Recognition of a helix-turn-helix domain by an antibody Fv

The site on this DNA binding HTH domain-containing protein from Streptomyces griseoruber poses a mixed chemical problem. Its helices and a short connecting loop place nonpolar side chains and exposed backbone between acidic and basic residues. A binder must cover the nonpolar surface without burying polar groups that lack partners.

Target: MPSEDIRELVTALAPRPAPGQPPLTWTLDALRALERHPWAGNVTELAHLVRALAEHRRATGPVRRAELPDPVREGPASRPLSPTEHAERAAILEALHAHGGNRARTAAALGIARATLYRKLRGYRV

Starting Fv: VH: EVQLEESGGGLVTPGGSLRLSCAASGYTFSDTAMSWVRQTPEKRLEWVAFISADSSLKSYPDTVKGRFTISRDDAKNTLYLQMSSLQSEDTAMYYCTRLENDRDDYWGRGTTLTVSS VL: QAVVTQESALTTSPGETVTLTCRSSTGAITEDHTVNWVQEKPDHLFTGLIGADNKRSAGVPVRFSGSLIGGKAALTITGAQTEDEAIYFCALLFVIFPVFGGGTKLTVL

The predicted pose of the binder on its target:
């Protein structure tokens, strides 16, 4: 999902605030964490998160990154990586470096689809 | 129509060296990454080497790193595996492979390496 | 150090539906993973069956299908035939290197 879509989606998905409650707003760090999460390719998962925050949140002010659930708050690159995942990430970075950061050429050289490379880069926050 | 044919296997004593070759045809060899995979006598499949399409990346598992070198000659449509310091655990059938996620996988028929006293 | 685990052996009969599974020690296999299925027949004949996004390779019979079930990758043979007797390997692809399972010997009686 493109990152611009996430910011527009969270505004659209936010329920109308109850009387006396301020509308839901987000810190930049929170928005970036939402944008980096893969969302399994559907809007329903994001909507559930936004609704849960609107209904159950006790903090005031903008939603902070620390308030997000672990998978979203931490992002894939911030969690401990297995030795195999470390090896995969290292290979991707080495291939990118060899191709000056050109993702299309990197994917071609590695023998993978561009969509696969992009998904791996997103998952590893590269 | 894609064909991969390995050659160069044989009997080698421990510590010896051998070079495997893989002749490729039926596709544009220079556009694809290639790998060597081996099947042990216990029928286990193990990856042993990877080379990117442009040779800018070569990778190996720790078990063969420093002993095996993958290379390619795109003018001859040929993939190579140079093996040195061979050990009995290297005894296997060796396959060259094209394992790509958006194209069909292809395997050669394999060539046998036996490392024995 | 991912370990990929498969059933060691399964037995089925012609016409029956059989499902082989593939599990990763590092966690659930999801749509974000690339899983390949490869068939080995005598003598050392390896044929790719299923690639990324569970796509069947060209020429592979439609009775073979790949899926994700309960965090495992699955290969289903719908209406097994005697020629399907083989060893089936799954591979979890980590960009440049596959991690293979131990293989499932399928017997078709």
């Amino acid at each position: 999902m493109p990152s611009e879509d996430i910011r527009e989606l969270v505004t659209a998905l936010a329920p109308r605030p109850a009387p006396g409650q301020p509308p839901l707003t987000w810190t930049l760090d929170a928005l970036r964490a939402l944008e980096r999460h893969p969302w399994a390719g559907n809007v329903t998962e994001l909507a559930h998160l936004v609704r849960a925050l609107a209904e159950h949140r006790r903090a005031t002010g903008p939603v902070r990154r620390a308030e997000l659930p672990d998978p979203v708050r931490e992002g894939p690159a911030s969690r401990p990586l297995s030795p195999t995942e470390h090896a995969e990430r290292a290979a991707i970075l080495e291939a990118l470096h060899a191709h000056g950061g050109n993702r299309a050429r990197t994917a071609a050289a590695l023998g993978i689809a561009r969509a696969t490379l992009y998904r791996k880069l997103r998952g590893y926050r590269v | 129509e894609v064909q991969l044919e390995e050659s160069g296997g044989g009997l080698v004593t421990p510590g010896g060296s051998l070079r495997l070759s893989c002749a490729a045809s039926g596709y544009t060899f220079s556009d694809t990454a290639m790998s060597w995979v081996r099947q042990t006598p216990e029928k286990r499949l193990e990856w042993v080497a990877f080379i990117s399409a442009d040779s800018s990346l070569k990778s190996y598992p720790d078990t063969v790193k420093g002993r095996f070198t993958i290379s390619r000659d795109d003018a001859k449509n040929t993939l190579y595996l140079q093996m040195s310091s061979l050990q009995s655990e290297d005894t296997a059938m060796y396959y060259c492979t094209r394992l790509e996620n958006d194209r069909d996988d292809y395997w050669g028929r394999g060539t046998t390496l036996t490392v024995s006293s | 150090q991912a370990v990929v685990t498969q059933e060691s052996a399964l037995t089925t009969s012609p016409g029956e539906t059989v499902t082989l599974t593939c599990r990763s020690s590092t966690g659930a296999i999801t749509e974000d993973h690339t899983v390949n299925w490869v068939q080995e027949k005598p003598d050392h004949l390896f044929t790719g069956l299923i690639g990324a996004d569970n796509k069947r390779s060209a020429g592979v019979p439609v009775r073979f299908s790949g899926s994700l079930i309960g965090g495992k990758a699955a290969l289903t043979i719908t209406g097994a035939q005697t020629e399907d007797e083989a060893i089936y390997f799954c591979a979890l692809l980590f960009v440049i290197f596959p991690v293979f399972g131990g293989g499932t010997k399928l017997t078709v009686l």

All structures and outcomes here are computed, so every statement about binding is a prediction from a modeled interface, not a measurement. HC and LC mark the antibody's heavy and light chains, each numbered sequentially; residues without a chain label belong to the target. Each step modifies the incumbent, the best design so far, and is compared with it.

Step 1. The substitutions are HC A to Y at position 33, LC F to I at position 94 and LC V to L at position 95. HC A33 grazes A109, L110 and G111, while LC F94 rests on T84 and E88. LC V95 nestles among E88, I92, L110, I112 and K120, its backbone hydrogen-bonded to E88. Predicted binding is much weaker, and the starting design remains the incumbent. No reliable pose emerges; crowding is plausible, but no single substitution can be blamed.

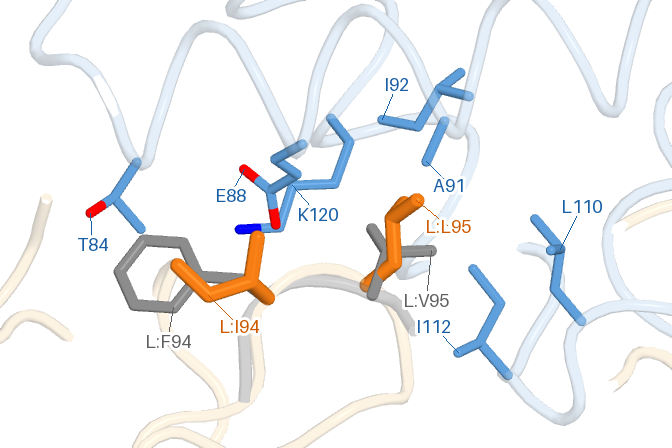
LC V to L at position 95 and F to I at position 94 are shown near E88, I92 and L110, with old side chains gray, new ones orange and target residues blue. Only one of the repeated predictions is pictured each time, with dashes for its possible hydrogen bonds; a bond that most other predictions lack is treated as absent in the text.

Step 2. HC S to T at position 52 and L to I at position 57 accompany LC F to G at position 94. The old residues contact A109, E94, and the T84/E88 surface, respectively. The variant is predicted to bind worse and is set aside. HC T52 additionally reaches L110 and HC I57 reaches A95, but LC G94 only brushes E88 and K120. LC D53 gains a salt bridge to R119, while LC A2 leaves T84 and HC A53 stops packing against A109. The lost packing may outweigh the gains.

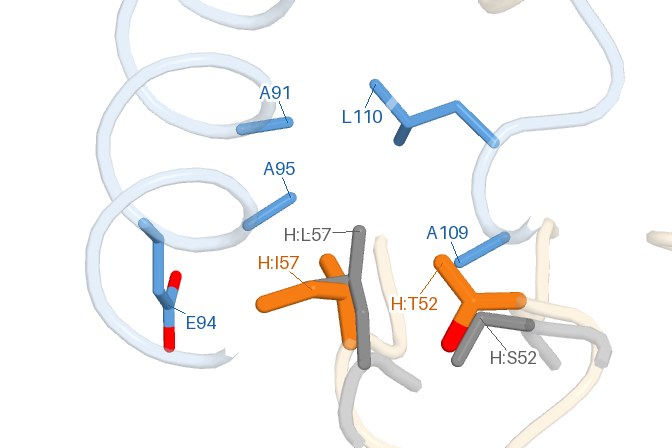
HC L to I at position 57 and S to T at position 52 appear with E94, A95, A109 and L110.

Step 3. This step makes HC L to F at position 57, L to K at position 99 and D to G at position 104, with LC T to D at position 34. HC L57 lies against E94, HC L99 and HC D104 have no persistent target contact, and LC T34 skims T116 and R119. Predicted affinity decreases sharply, so none is kept. The model finds no dependable pose, leaving the cause unresolved.

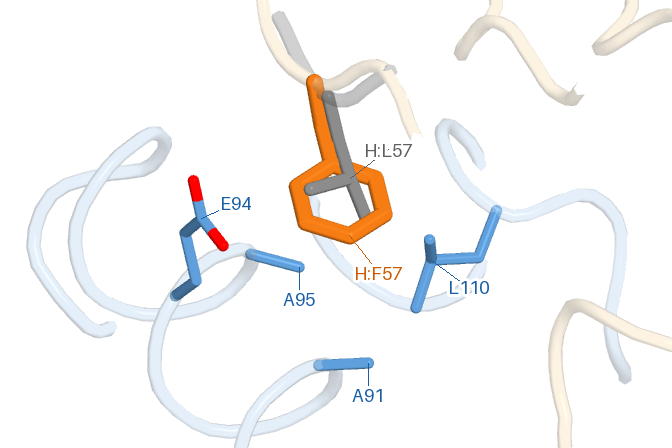
HC L to F at position 57 is drawn beside A91, E94, A95 and L110.

Step 4. The sole substitution is LC F to L at position 94, replacing the ring that lies on T84 and E88. The variant is predicted to bind far worse and is dropped. Its placement is uncertain, but hydrophobicity alone appears insufficient here. Since the glycine variant in step 2 suffers less, leucine's branched shape may be a liability beyond the loss of the flat ring.

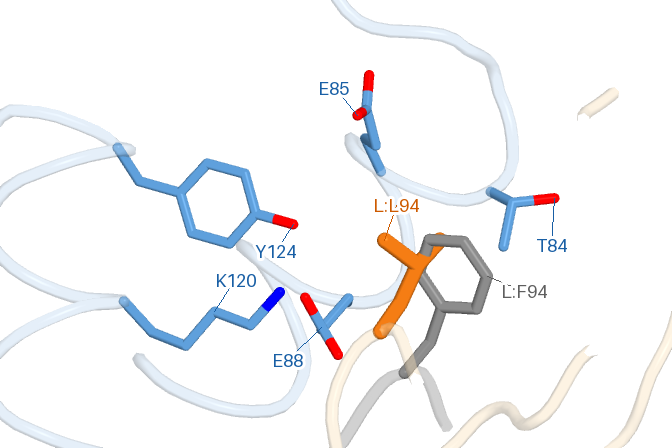
LC F to L at position 94 is shown with T84, E85 and E88.

Step 5. HC A to Y at position 33 returns, with HC N to H at position 101 and LC E to Y at position 31. HC A33 borders A109 through G111, HC N101 meets I112, and LC E31 lightly touches R119. The combination is computed to be highly unfavorable, and the incumbent stands. No trustworthy pose results. Each replacement adds a ring, possibly more bulk than the site accommodates.

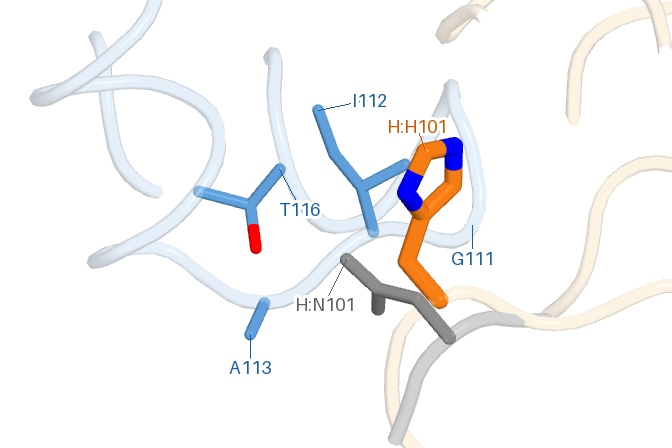
HC N to H at position 101 appears alongside G111, I112, A113 and T116.

Step 6. HC S to N at position 52 joins LC E to Y at position 31, F to Q at position 94 and F to Y at position 97. HC S52 contacts A109, LC E31 grazes R119, LC F94 covers T84 and E88, and LC F97 covers T84 and A87. Predicted binding is far weaker, and the set is discarded. The pose is unresolved, though making both phenylalanine positions more polar could raise the cost of burying them.

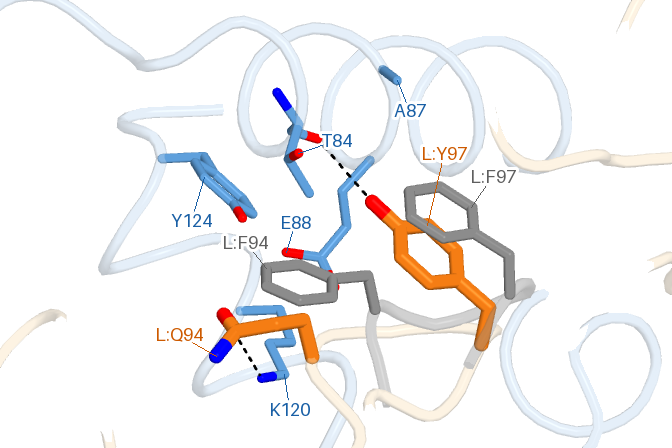
LC F to Y at position 97 and F to Q at position 94 are drawn near T84, A87 and E88.

Step 7. The substitutions are HC A to G at position 33 and S to T at position 52, with LC D to A at position 32 and V to L at position 95. The HC residues sit by A109, LC D32 holds R119 through a salt bridge and a backbone hydrogen bond, and LC V95 occupies the hollow lined by I92, L110 and I112. Predicted affinity decreases greatly, leaving the incumbent unchanged. Without a credible pose, the lost charge pair and an ill-fitting leucine are only candidate explanations.

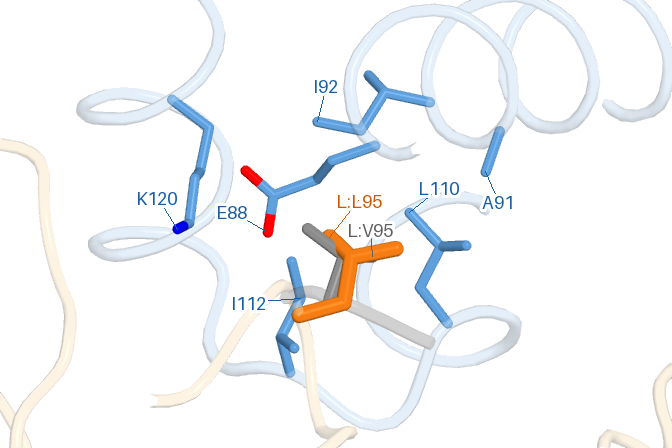
LC V to L at position 95 is shown among E88, I92, L110, I112 and K120.

Step 8. HC S to A at position 52 removes a hydroxyl from a side chain lying against A109. Predicted binding is stronger, and this variant becomes the incumbent. HC A52 keeps the contact, although LC D32 loses its backbone hydrogen bond to R119. Alanine probably suits this spot because it packs without a hydroxyl that must shed water.

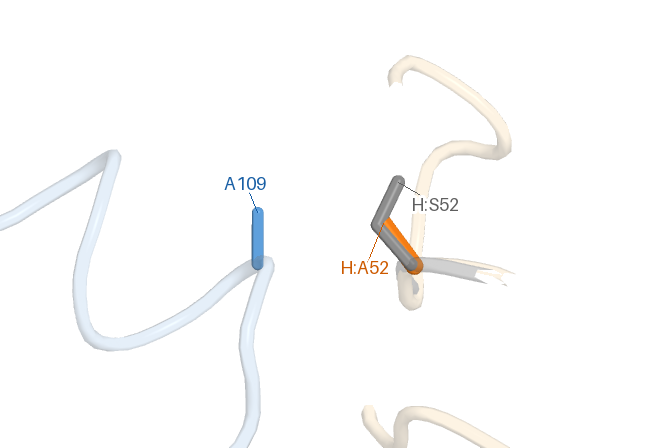
HC S to A at position 52 appears next to A109.

Step 9. HC S to F at position 56 and D to E at position 102 accompany LC V to P at position 95 and F to W at position 97. HC S56 skirts A98, H99 and A109, while HC D102 touches I112 and hydrogen-bonds to G111 and T116. LC V95 sits in its hollow, and LC F97 lies on T84 and A87. The changes are computed to be strongly unfavorable and are not retained. No convincing pose forms. Proline lacks a backbone NH, so it may forfeit the bond to E88, though the larger side chains could also interfere.

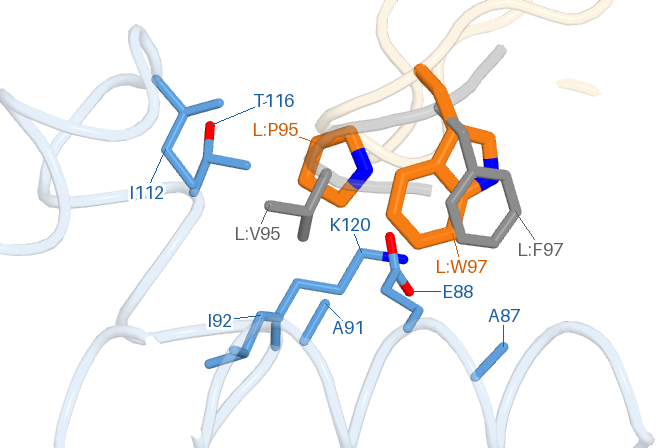
LC V to P at position 95 and F to W at position 97 are shown with A87, E88, I92 and I112.

Step 10. LC F to Y at position 94 adds a hydroxyl to the ring contacting T84 and E88. Predicted binding is essentially unchanged, so the incumbent keeps phenylalanine. Tyrosine makes the same contacts. Set against step 4, this suggests that aromatic shape matters and the hydroxyl is merely tolerated.

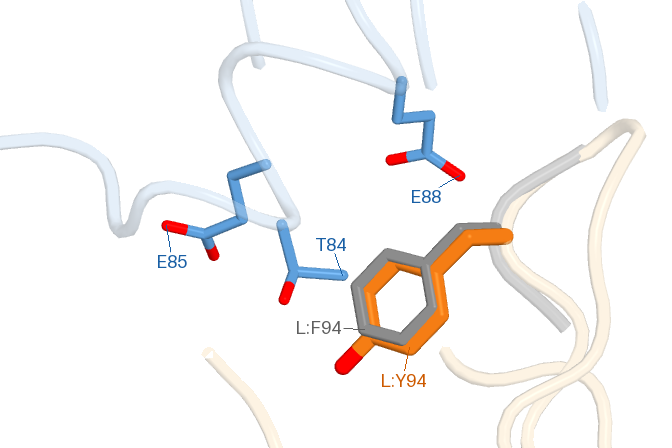
LC F to Y at position 94 is drawn beside T84, E85 and E88.

Step 11. The HC receives L to I at position 99, E to L at position 100 and D to M at position 104. In the incumbent, HC L99 and HC E100 only graze G111, and HC D104 makes no lasting target contact. Predicted affinity increases, and all three are carried forward. HC I99 now packs against G111, HC L100 still just brushes it, and HC M104 stays clear. Closer packing and the removal of acidic groups may both help, but their contributions cannot be separated.

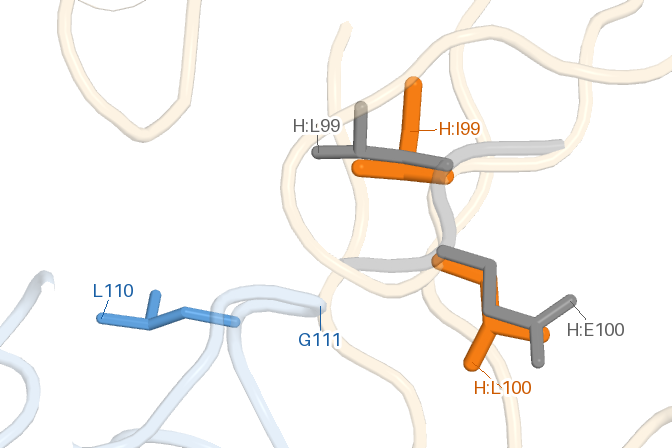
HC L to I at position 99 and E to L at position 100 appear with L110 and G111.

Step 12. HC D to E at position 31 joins LC D to T at position 53, S to N at position 57 and I to A at position 96. HC D31 skims A108, LC D53 and LC S57 lack steady target contacts, and LC I96 rests on A91. The variant is predicted to bind better and becomes the incumbent. LC A96 retains only a light touch on A91, which HC L57 now covers, and the other substituted residues gain no contacts. The LC D32 backbone bonds to K120, LC F97 shifts from T84 to E88, and LC A2 loses its hydrogen bond to T84. The smaller alanine may let the interface resettle, though its effect is not isolated.

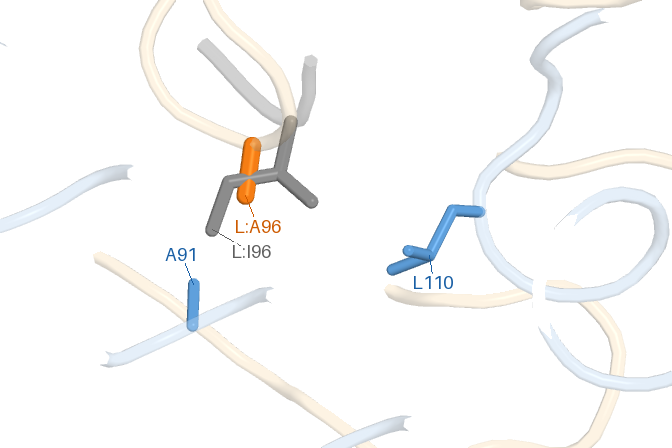
LC I to A at position 96 is shown near A91 and L110.

Step 13. HC L to P at position 57 accompanies LC D to M at position 32 and V to S at position 95. HC L57 covers A91 and E94, LC D32 engages R119 and K120, and LC V95 contacts E88, I92, L110 and I112. Predicted binding is much weaker, and the incumbent stays. HC P57 extends its contacts to A95 and L110, but LC M32 cannot keep the R119 salt bridge. LC S95 adds a hydrogen bond to E88 while abandoning I92, L110 and I112. The new contacts probably repay neither the vacated hollow nor the lost charge pair.

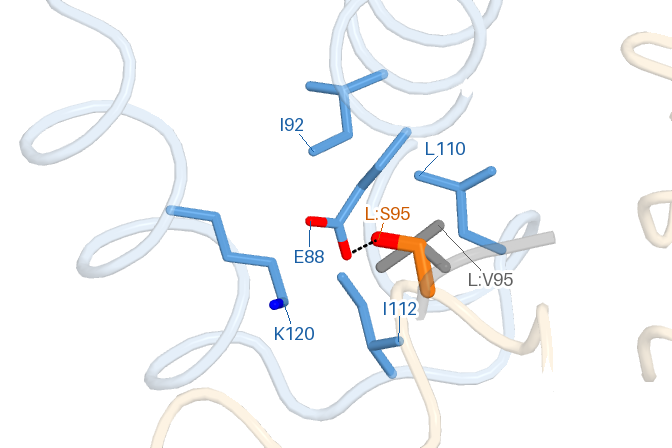
LC V to S at position 95 is drawn among E88, I92, L110, I112 and K120.

Step 14. The substitutions are HC A to T at position 33, HC D to Y at position 102 and LC D to G at position 32. HC A33 grazes A109 through G111, HC D102 hydrogen-bonds to G111, A113 and T116, and LC D32 pairs with R119 and bonds to K120. Predicted affinity decreases, and the variant is rejected. HC T33 packs against L110, but HC F50 loses that contact. HC Y102 keeps the bonds to A113 and T116, yet HC positions 99, 101 and 102 all lose their hold on G111, and LC G32 forms neither of aspartate's bonds. These losses likely outweigh renewed LC contacts with T84.

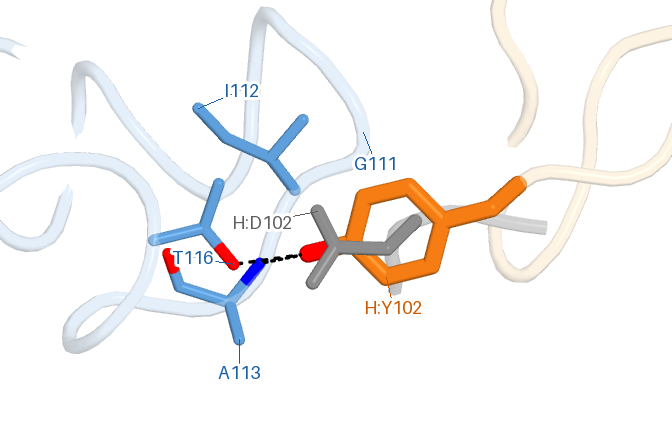
HC D to Y at position 102 appears with G111, I112, A113 and T116.

The best design is the incumbent from step 12, which combines the substitutions of steps 8, 11 and 12. It has a confidently modeled interface and is predicted to bind far better than the starting Fv.

Final Fv: VH: EVQLEESGGGLVTPGGSLRLSCAASGYTFSETAMSWVRQTPEKRLEWVAFIAADSSLKSYPDTVKGRFTISRDDAKNTLYLQMSSLQSEDTAMYYCTRILNDRMDYWGRGTTLTVSS VL: QAVVTQESALTTSPGETVTLTCRSSTGAITEDHTVNWVQEKPDHLFTGLIGATNKRNAGVPVRFSGSLIGGKAALTITGAQTEDEAIYFCALLFVAFPVFGGGTKLTVL

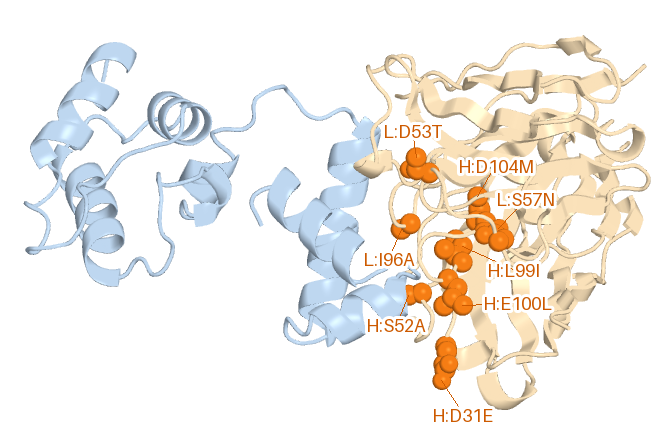
The final complex shows the target in pale blue and the binder in pale orange, with side chains that differ from the start as orange spheres.

The predictions favor close nonpolar packing bordered by well-placed polar bonds. Single substitutions give the clearest guidance: alanine over serine at HC 52, against A109, and an aromatic ring over leucine at LC 94, against T84 and E88.

The other preferences rest on combined substitutions and modeled contacts. They point to a compact valine at LC 95 for the I92/L110/I112 hollow, phenylalanine at LC 97 over A87 and E88, and nonpolar side chains at HC 50, 57 and 99 against L110, A91/E94 and G111, respectively. Aspartate suits LC 32 for R119, HC 54 for H99 and HC 102 for A113 and T116, while backbone bonds join HC A53 to A109 and HC N101 and D102 to G111.

The same combinations caution against tyrosine at HC 33, replacing LC V95, removing the charge at LC 32 and loosening the hold on G111. Extra contacts do not by themselves improve predicted binding when these anchors are lost.